The target is the zinc finger ZPR1-type domain-containing protein from Halobacteria, and the binder is a nanobody.

Target sequence, numbered sequentially along the chain shown: MSCSACDSPTIEFVVPEEYREYAPETVTVVSVCTRCLRLEAAEGSDSGTDSDPDPDPEPDPDFSRIGDGFPTRSSRAIPLALAIDRCSSLATNREAIETLLRAVERAGADPLLAIDRLVDDPGVDPSIDLERRRHQLEQLLY

Starting nanobody, also numbered sequentially rather than by an antibody scheme: DVQLQASGGGSVQAGGSLRLSCVASQNLSEETLLGWYRQVPGSQRERVALIEDEDISYAGSVEGRFTISRDNAKNSIYLQMNNLKPEDSAVYYCRAIYEDDYWGQGTQVTVSS

Co-folded model of the target and the binder:
Amino acid sequence: MSCSACDSPTIEFVVPEEYREYAPETVTVVSVCTRCLRLEAAEGSDSGTDSDPDPDPEPDPDFSRIGDGFPTRSSRAIPLALAIDRCSSLATNREAIETLLRAVERAGADPLLAIDRLVDDPGVDPSIDLERRRHQLEQLLY
Amino acid sequence: DVQLQASGGGSVQAGGSLRLSCVASQNLSEETLLGWYRQVPGSQRERVALIEDEDISYAGSVEGRFTISRDNAKNSIYLQMNNLKPEDSAVYYCRAIYEDDYWGQGTQVTVSS
Repeated sequence: MSCSACDSPTIEFVVPEEYREYAPETVTVVSVCTRCLRLEAAEGSDSGTDSDPDPDPEPDPDFSRIGDGFPTRSSRAIPLALAIDRCSSLATNREAIETLLRAVERAGADPLLAIDRLVDDPGVDPSIDLERRRHQLEQLLY
Repeated sequence: DVQLQASGGGSVQAGGSLRLSCVASQNLSEETLLGWYRQVPGSQRERVALIEDEDISYAGSVEGRFTISRDNAKNSIYLQMNNLKPEDSAVYYCRAIYEDDYWGQGTQVTVSS
């Protein structure tokens, strides 16, 4: 699928239950745009009768399509993608963002370093001012 | 560089109200994260309220009693504090975060039993 805002390719992924409350509309499946990083709900299409009744998990999504600075392991990439999306409002999402960034850290990545690399990546054109948010996050949370 | 001046503190009995003001030396964009923090001696500053554009959040201990607001024409943010309790006694600081982090010098609030 393509991003509804910028028509760039997207990555679909399943949000683990522990992070489900941070997904847009609390859906199970979301997409992240590989260029603008916009997160959109991907659940609710009746393309499959399968609302994931189980049995086989989806293959791991390829987060390297976002860029060299983005974590490729889902345990790091998913909370980071959710955190960046929540940066649309620091006032209302502070606690959620802190929780998600700590999850990235516990999984072995440096979330602010990853964001710095995204800010410098010409293939990424965030819908939010990610450079300003990175500075604000450092002051607010660290 | 932005300078912030906090005012409006004072002494009040429990159950009373105060309104704090914080004036910035220049216009603050809607994307500036503004807030009020408070500190008692020997403790770290704790977040009381944040505002960004029209998005607002409060610490649980003050929710329902305090209201943060901003007036862009006056480069000001406010904290209306109602139903004050002795545990609200602290120095209150306003804060502005954009590219840099700016703090006001604080205003004392003292709530008597």

Every structure and every outcome described here was computed, not measured at the bench.

## R95Y

The first candidate replaced the arginine at position 95 of the nanobody, in CDR3, with tyrosine. In the starting design, which was the first lead, the side chain of R95 hydrogen-bonded to the backbone of the target's Q139.

In the R95Y variant, recognition of the target was predicted to be far poorer than in the current lead. Y95 only grazed Q139 and L140, and the hydrogen bond was gone. Contacts elsewhere thinned too: the binder's E31 lost a backbone hydrogen bond to Q136, L33 no longer lay against L90, and I97 came away from L140. A new salt bridge between the binder's R47 and the target's E95 did not make up for this. The likely reason is that tyrosine, though large, did not replace arginine's polar contact. The lead was unchanged.

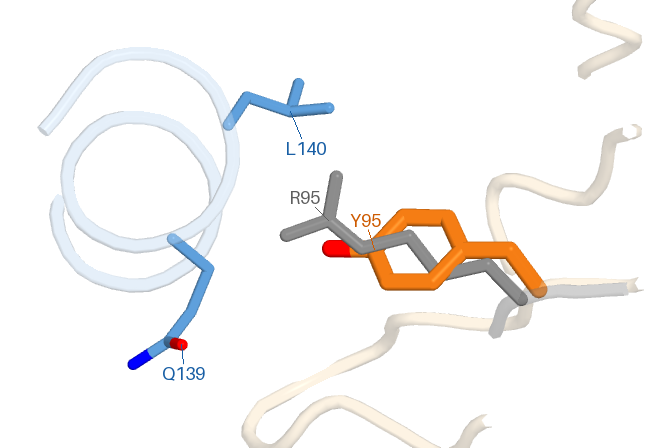
Close-up of R95Y, with the old side chain in gray, the new one in orange and the target's Q139 and L140 in blue. Each close-up shows one of several predicted models, with close polar atoms joined by dashes; only those that persist from model to model count as bonds in the text.

## D101Y

The next change also fell in CDR3, near its end: D101 became tyrosine. In the lead, D101 rested against the target's Q139.

Predicted affinity for D101Y: a plain decline from the current lead. Yet Y101 still rested against Q139, so the listed contact looked the same before and after. The contacts do not explain this result. The aspartate stayed in the lead.

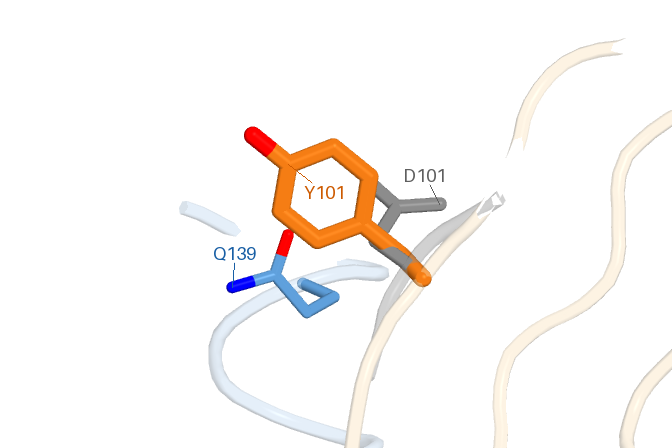
Close-up of D101Y, with the target's Q139 drawn.

## I56S

This candidate moved to CDR2, where I56 was changed to serine. That swapped a greasy side chain for a small polar one. I56 had made only glancing contact with the target's T92.

With I56S, the predicted affinity of the binder for the target stayed about where it was. S56 brushed A91 and T92 just as lightly, while the neighboring D55 lost its packing against S89. The original side chain had little contact to lose, which probably explains why the swap mattered so little. I56 remained in the lead.

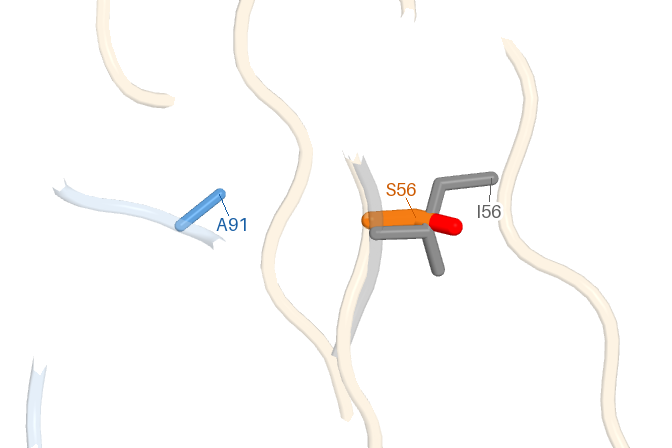
Close-up of I56S, with the target's A91 drawn.

## R95K

Position 95 came up again, this time with lysine, which keeps arginine's positive charge on a different end group. The residue being replaced was still the R95 whose side chain hydrogen-bonded to the backbone of Q139.

In the R95K variant, recognition of the target was predicted to be poorer than in the current lead. K95 touched Q139 only lightly, without the hydrogen bond. Nearby, the binder's L50 gained contact with L140 while I97 lost its own. Positive charge alone was apparently not enough here, and arginine's hydrogen bond seems to have been the part that counted. R95 was kept.

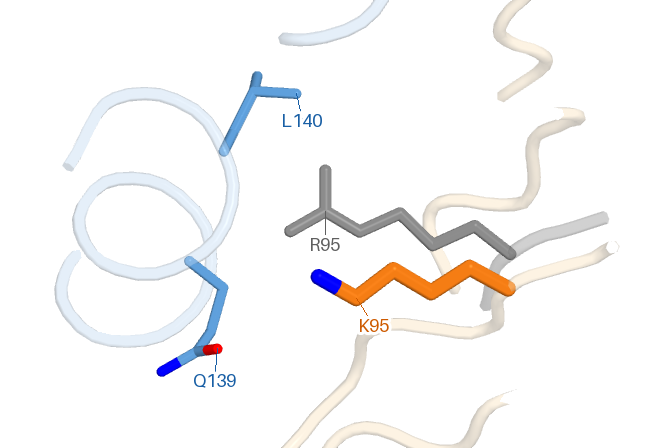
Close-up of R95K, with the target's Q139 and L140 drawn.

## S57R

Back in CDR2, S57 was changed to arginine. In the lead, this small serine used its side chain to hydrogen-bond to the backbone of the target's A91.

Predicted affinity for S57R: a large decline from the current lead. The model did not settle on a reliable placement for the variant, so there are no new contacts to read. One plausible reason is size, since a long arginine had to fit where a compact serine had been. The serine stayed.

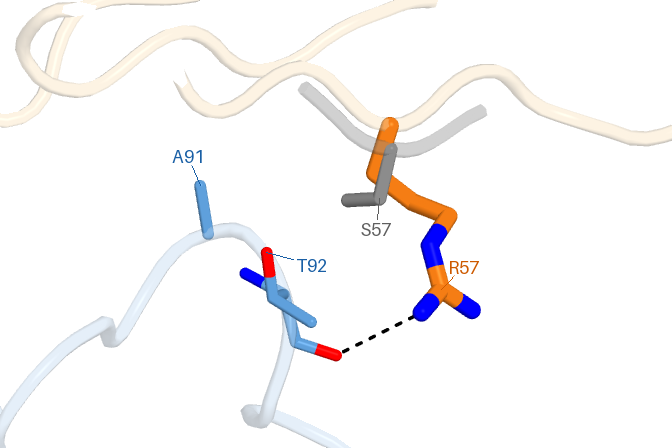
Close-up of S57R, with the target's A91 and T92 drawn.

## D55Y

Two positions earlier in the same loop, D55 was replaced by tyrosine. The aspartate had hydrogen-bonded to the target's S89 and rested against S89 and T92.

With D55Y, the predicted affinity of the binder for the target fell sharply. Once again the modelled complex was too uncertain to show what Y55 touched. Tyrosine is much bulkier than aspartate and carries no charge, so it may simply have been a poor fit for this spot. D55 was retained.

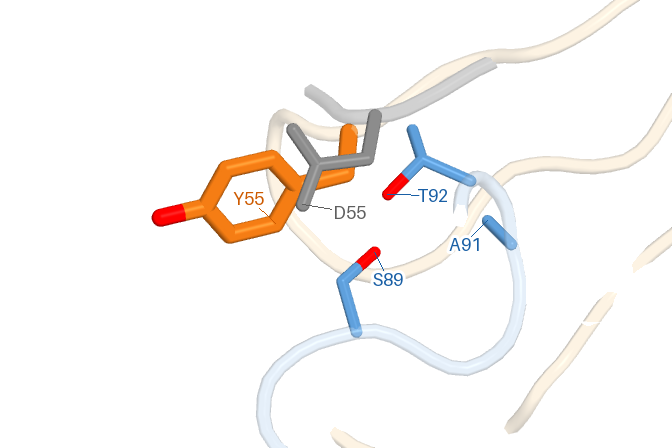
Close-up of D55Y, with the target's S89, A91 and T92 drawn.

## L33F and L50G

This candidate carried two changes together. L33, in CDR1, became phenylalanine, and L50, at the start of CDR2, became glycine. L33 had lain against the target's L90, A91 and L140, and L50 had covered A91.

In the L33F, L50G variant, recognition of the target was predicted to be far poorer than in the current lead. No dependable pose emerged for either new residue. Glycine has no side chain with which to cover A91, and phenylalanine is larger than the leucine it replaced. Either change could have done the damage, and this pair cannot separate them. Both leucines stayed.

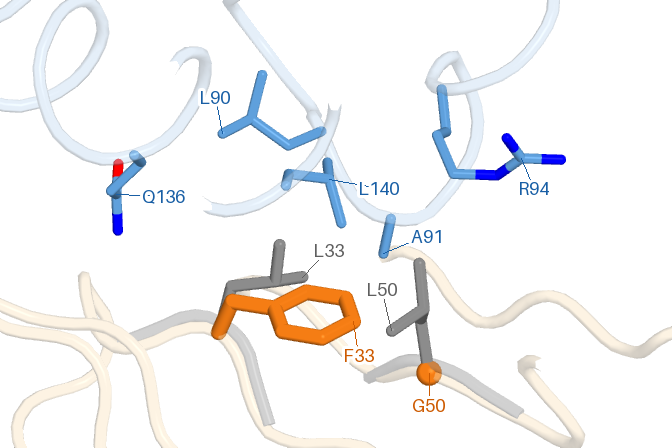
The L33F, L50G variant laid onto the earlier design's pose, with the target's L90, A91, R94, Q136 and L140 drawn.

## S57D

Position 57 returned with aspartate, which is still compact but negatively charged. The S57 it replaced hydrogen-bonded through its side chain to the backbone of A91.

Predicted affinity for S57D: an improvement over the current lead. D57 gave up the serine's hydrogen bond but lay against A91 and formed a salt bridge with the target's R94. This came despite the loss of two neighboring contacts, L50 with A91 and D55 with S89. The likely gain was a negative charge placed beside a positive one. S57D was carried forward, making this the new lead.

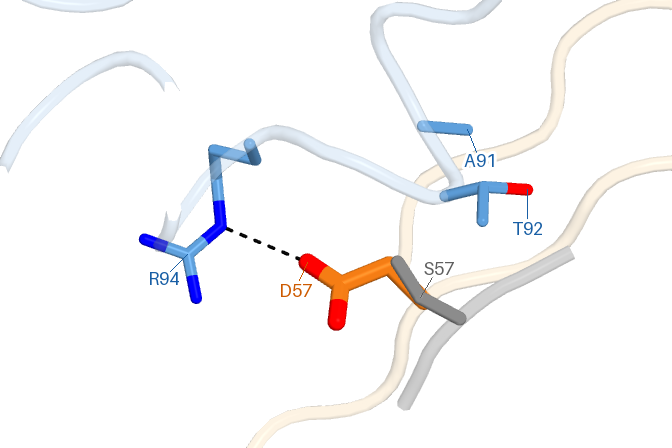
Close-up of S57D, with the target's A91, T92 and R94 drawn.

## I56V and E99Y

Two changes were added to the new lead. I56 in CDR2 became valine, a slightly smaller greasy residue, and E99 in CDR3 became tyrosine. I56 grazed A91, while E99 made only light contact with the target's R132 and H135.

With I56V and E99Y, the predicted affinity of the binder for the target rose. V56 touched A91 as lightly as before. Y99 changed much more, hydrogen-bonding to D129 and lying against R132 and H135. The new contacts point to the tyrosine, whose ring and polar hydroxyl could both be used here, but neither change was tested alone. Both were carried forward into the new lead.

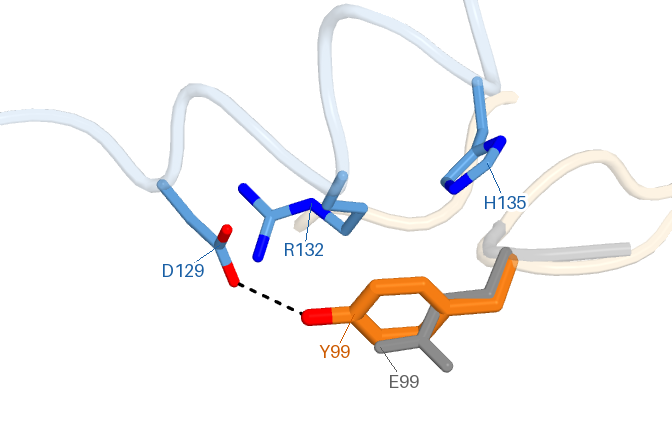
Close-up of E99Y, with the target's D129, R132 and H135 drawn.

## E31T and Y99R

The next pair changed E31 in CDR1 to threonine and the newly introduced Y99 to arginine. E31 lay against R132 and made a backbone hydrogen bond to Q136. Y99 held D129, R132 and H135 as just described.

In the E31T, Y99R variant, recognition of the target was predicted to be about equal to that of the current lead. T31 kept the backbone hydrogen bond but lost the contact with R132. R99 formed a salt bridge with D129 and a backbone hydrogen bond to H135, yet it also sat close to R132, another positive charge. D55 gained a hydrogen bond to T92 and packing against it. Gains and losses may have roughly cancelled. Neither change was kept.

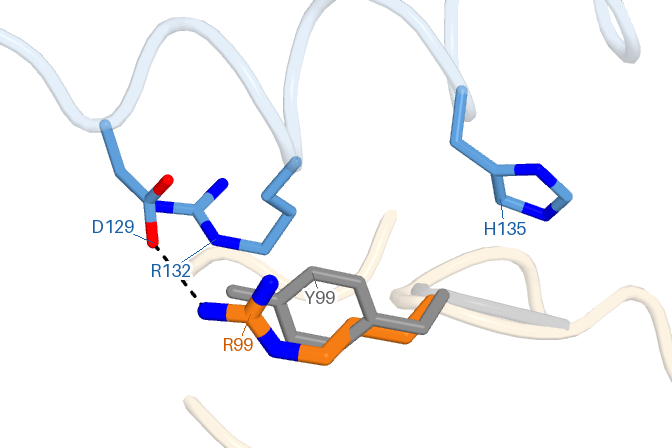
Close-up of Y99R, with the target's D129, R132 and H135 drawn.

## E31R and Y98G

Here E31 became arginine, reversing its charge, and Y98 in CDR3 became glycine. E31 had the contacts with R132 and Q136 noted above, and Y98 lay against R132.

Predicted affinity for E31R with Y98G: no clear departure from the current lead. The side chain of R31 hydrogen-bonded to the backbone of S88 and lay against R132, and its own backbone hydrogen-bonded to R133 and Q136. It also came near the like charge of R133. G98, with no side chain, made only faint contact with R132, H135 and Q136. The new contacts of R31 may have offset what was lost at 98, but the pair leaves that open. The lead kept E31 and Y98.

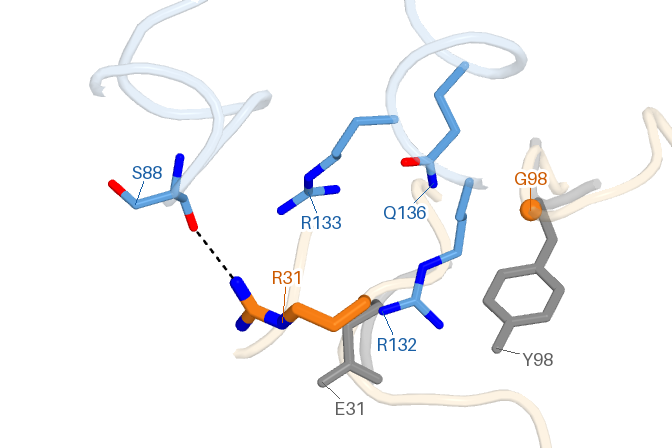
Close-up of E31R and Y98G, with the target's S88, R132, R133 and Q136 drawn.

## V56P

V56, one of the residues carried in the lead, was changed to proline. The valine had only lightly touched A91.

With V56P, the predicted affinity of the binder for the target fell. P56 held no steady contact with the target, while L50 gained packing against L140. So little contact was at stake that the listed interactions do not really account for the decline. V56 stayed.

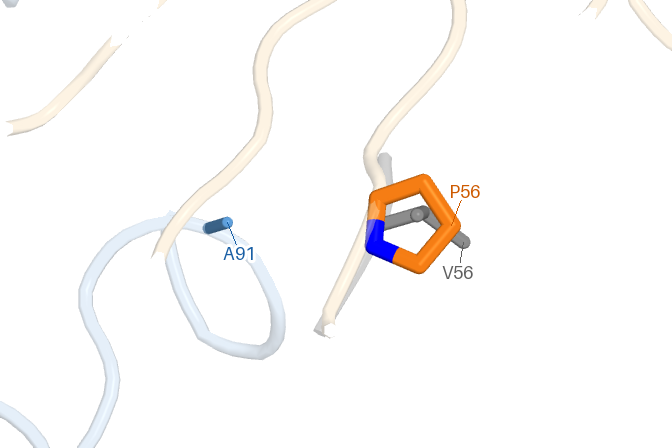
Close-up of V56P, with the target's A91 drawn.

## D57M

The aspartate at 57 was then changed to methionine, which is longer, greasy and uncharged. D57 had been lying against A91 and forming a salt bridge with R94.

In the D57M variant, recognition of the target was predicted to be far poorer than in the current lead. M57 made only slight contact with A91 and R94. An uncharged side chain cannot form a salt bridge, and that loss is the most likely reason. D57 was kept.

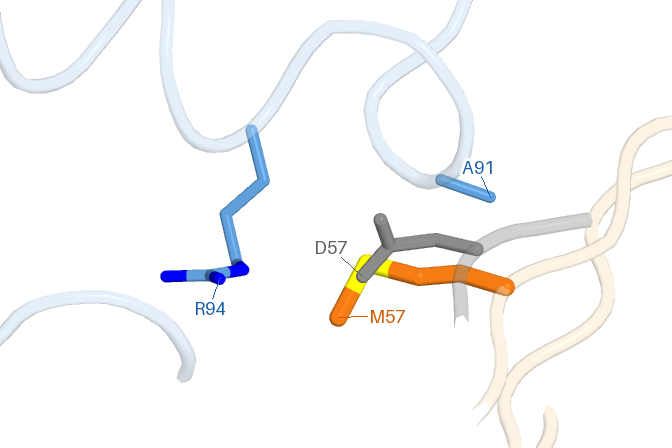
Close-up of D57M, with the target's A91 and R94 drawn.

## D55L and R95K

This pair changed D55 to leucine and R95 to lysine. In the lead, D55 hydrogen-bonded to S89, and the side chain of R95 hydrogen-bonded to the backbone of Q139.

Predicted affinity for D55L with R95K: a large decline from the current lead. L55 lay against T92 but had no hydrogen bond to S89. K95 did hydrogen-bond to Q139, though not to its backbone. L33, L50 and Y99 gained packing against Q136, L140 and D129 respectively, without rescuing the variant. Leucine's lack of polarity may have hurt at 55. R95K alone had already been predicted to weaken the starting design, so the blame cannot be divided. Both original residues stayed.

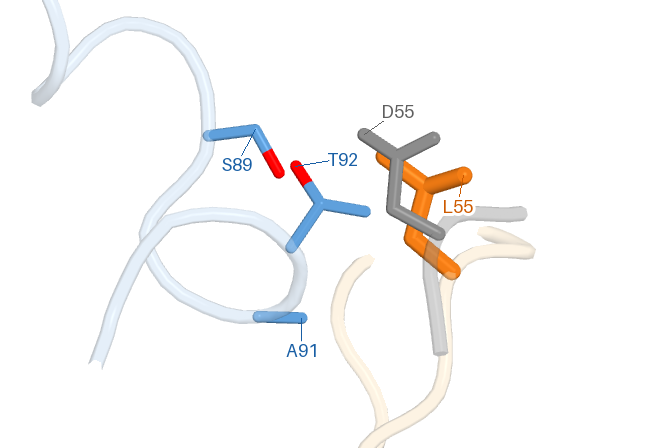
Close-up of D55L, with the target's S89, A91 and T92 drawn.

## Y98D

Y98 was changed to aspartate, trading an aromatic ring for a small negative charge. The tyrosine had lain against R132.

With Y98D, the predicted affinity of the binder for the target rose. D98 kept contact with R132 and added a salt bridge to it, and the binder's E31 now formed one with R132 as well. Opposite charges meeting at R132 are the likely reason. Y98D was carried forward, giving a new lead.

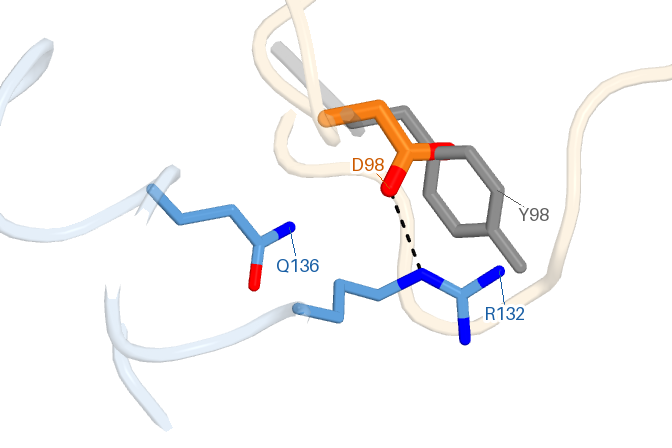
Close-up of Y98D, with the target's R132 and Q136 drawn.

## L33A

Finally, L33 was cut back to alanine. The leucine lay against L90, A91 and L140.

In the L33A variant, recognition of the target was predicted to be far poorer than in the current lead. A33 reached only Q136, and faintly. L50 picked up contact with A91 and L140, and R95 still hydrogen-bonded to Q139, but no longer to its backbone. Alanine was probably too small to fill the leucine's greasy contact area. L33 stayed.

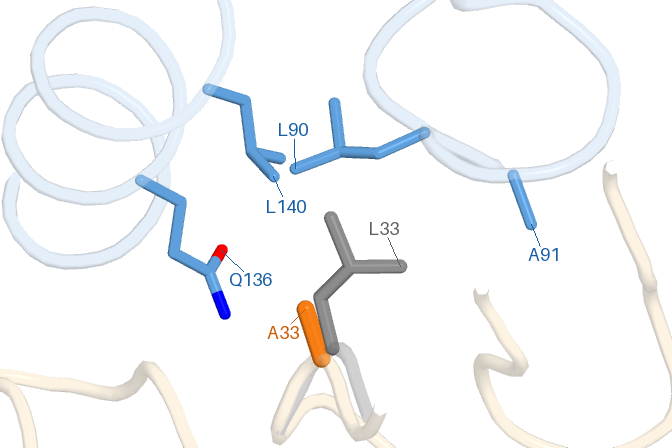
Close-up of L33A, with the target's L90, A91, Q136 and L140 drawn.

## The overall best

The best design overall was the Y98D candidate, which combined I56V, S57D, Y98D and E99Y. It was predicted to be far better than the starting nanobody. Its sequence: DVQLQASGGGSVQAGGSLRLSCVASQNLSEETLLGWYRQVPGSQRERVALIEDEDVDYAGSVEGRFTISRDNAKNSIYLQMNNLKPEDSAVYYCRAIDYDDYWGQGTQVTVSS

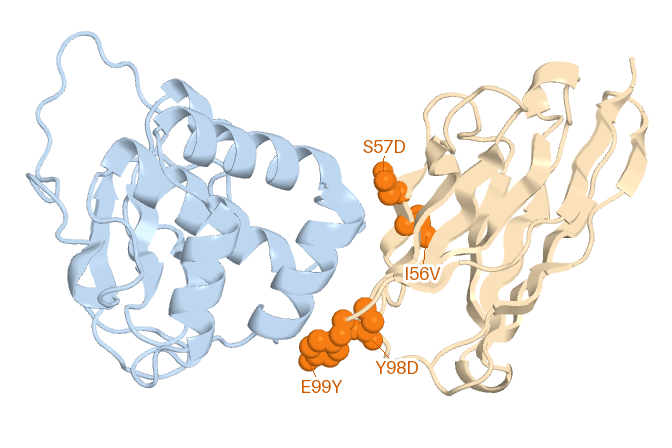
The whole final complex, with the target in pale blue, the binder in pale orange and the side chains that differ from the start shown as orange spheres.

## What this target wants from a binder

The predictions favor a greasy center ringed by well-placed charges. At the center, L33 covers L90, A91 and L140. Alanine there was predicted to be far worse, and phenylalanine failed in a pair with L50G.

Around it, the target offers several arginines, and compact acids suit them. Aspartate at 57 pairs with R94, where serine was weaker and arginine and methionine did badly. Aspartate at 98 pairs with R132. E52 bridges to R133 and also hydrogen-bonds to the backbone of L90 and A91, but it was never varied, so its importance is only inferred.

Position 95 favors arginine, whose side chain reaches the backbone of Q139; lysine and tyrosine were both predicted to be worse. Position 55 favors aspartate, although the leucine result came with a second change. Position 101 favored aspartate over tyrosine for reasons the contacts do not show.

Tyrosine at 99 looks useful beside D129, R132 and H135, though it arrived alongside I56V, and arginine there was about as good when paired with E31T. Position 31 seems tolerant, but it too was tested only in pairs. Position 56 makes little contact and accepted serine, yet proline was predicted to be worse.

What to avoid, then, is a long or bulky side chain at 55 or 57, a trimmed one at 33, and the loss of arginine at 95.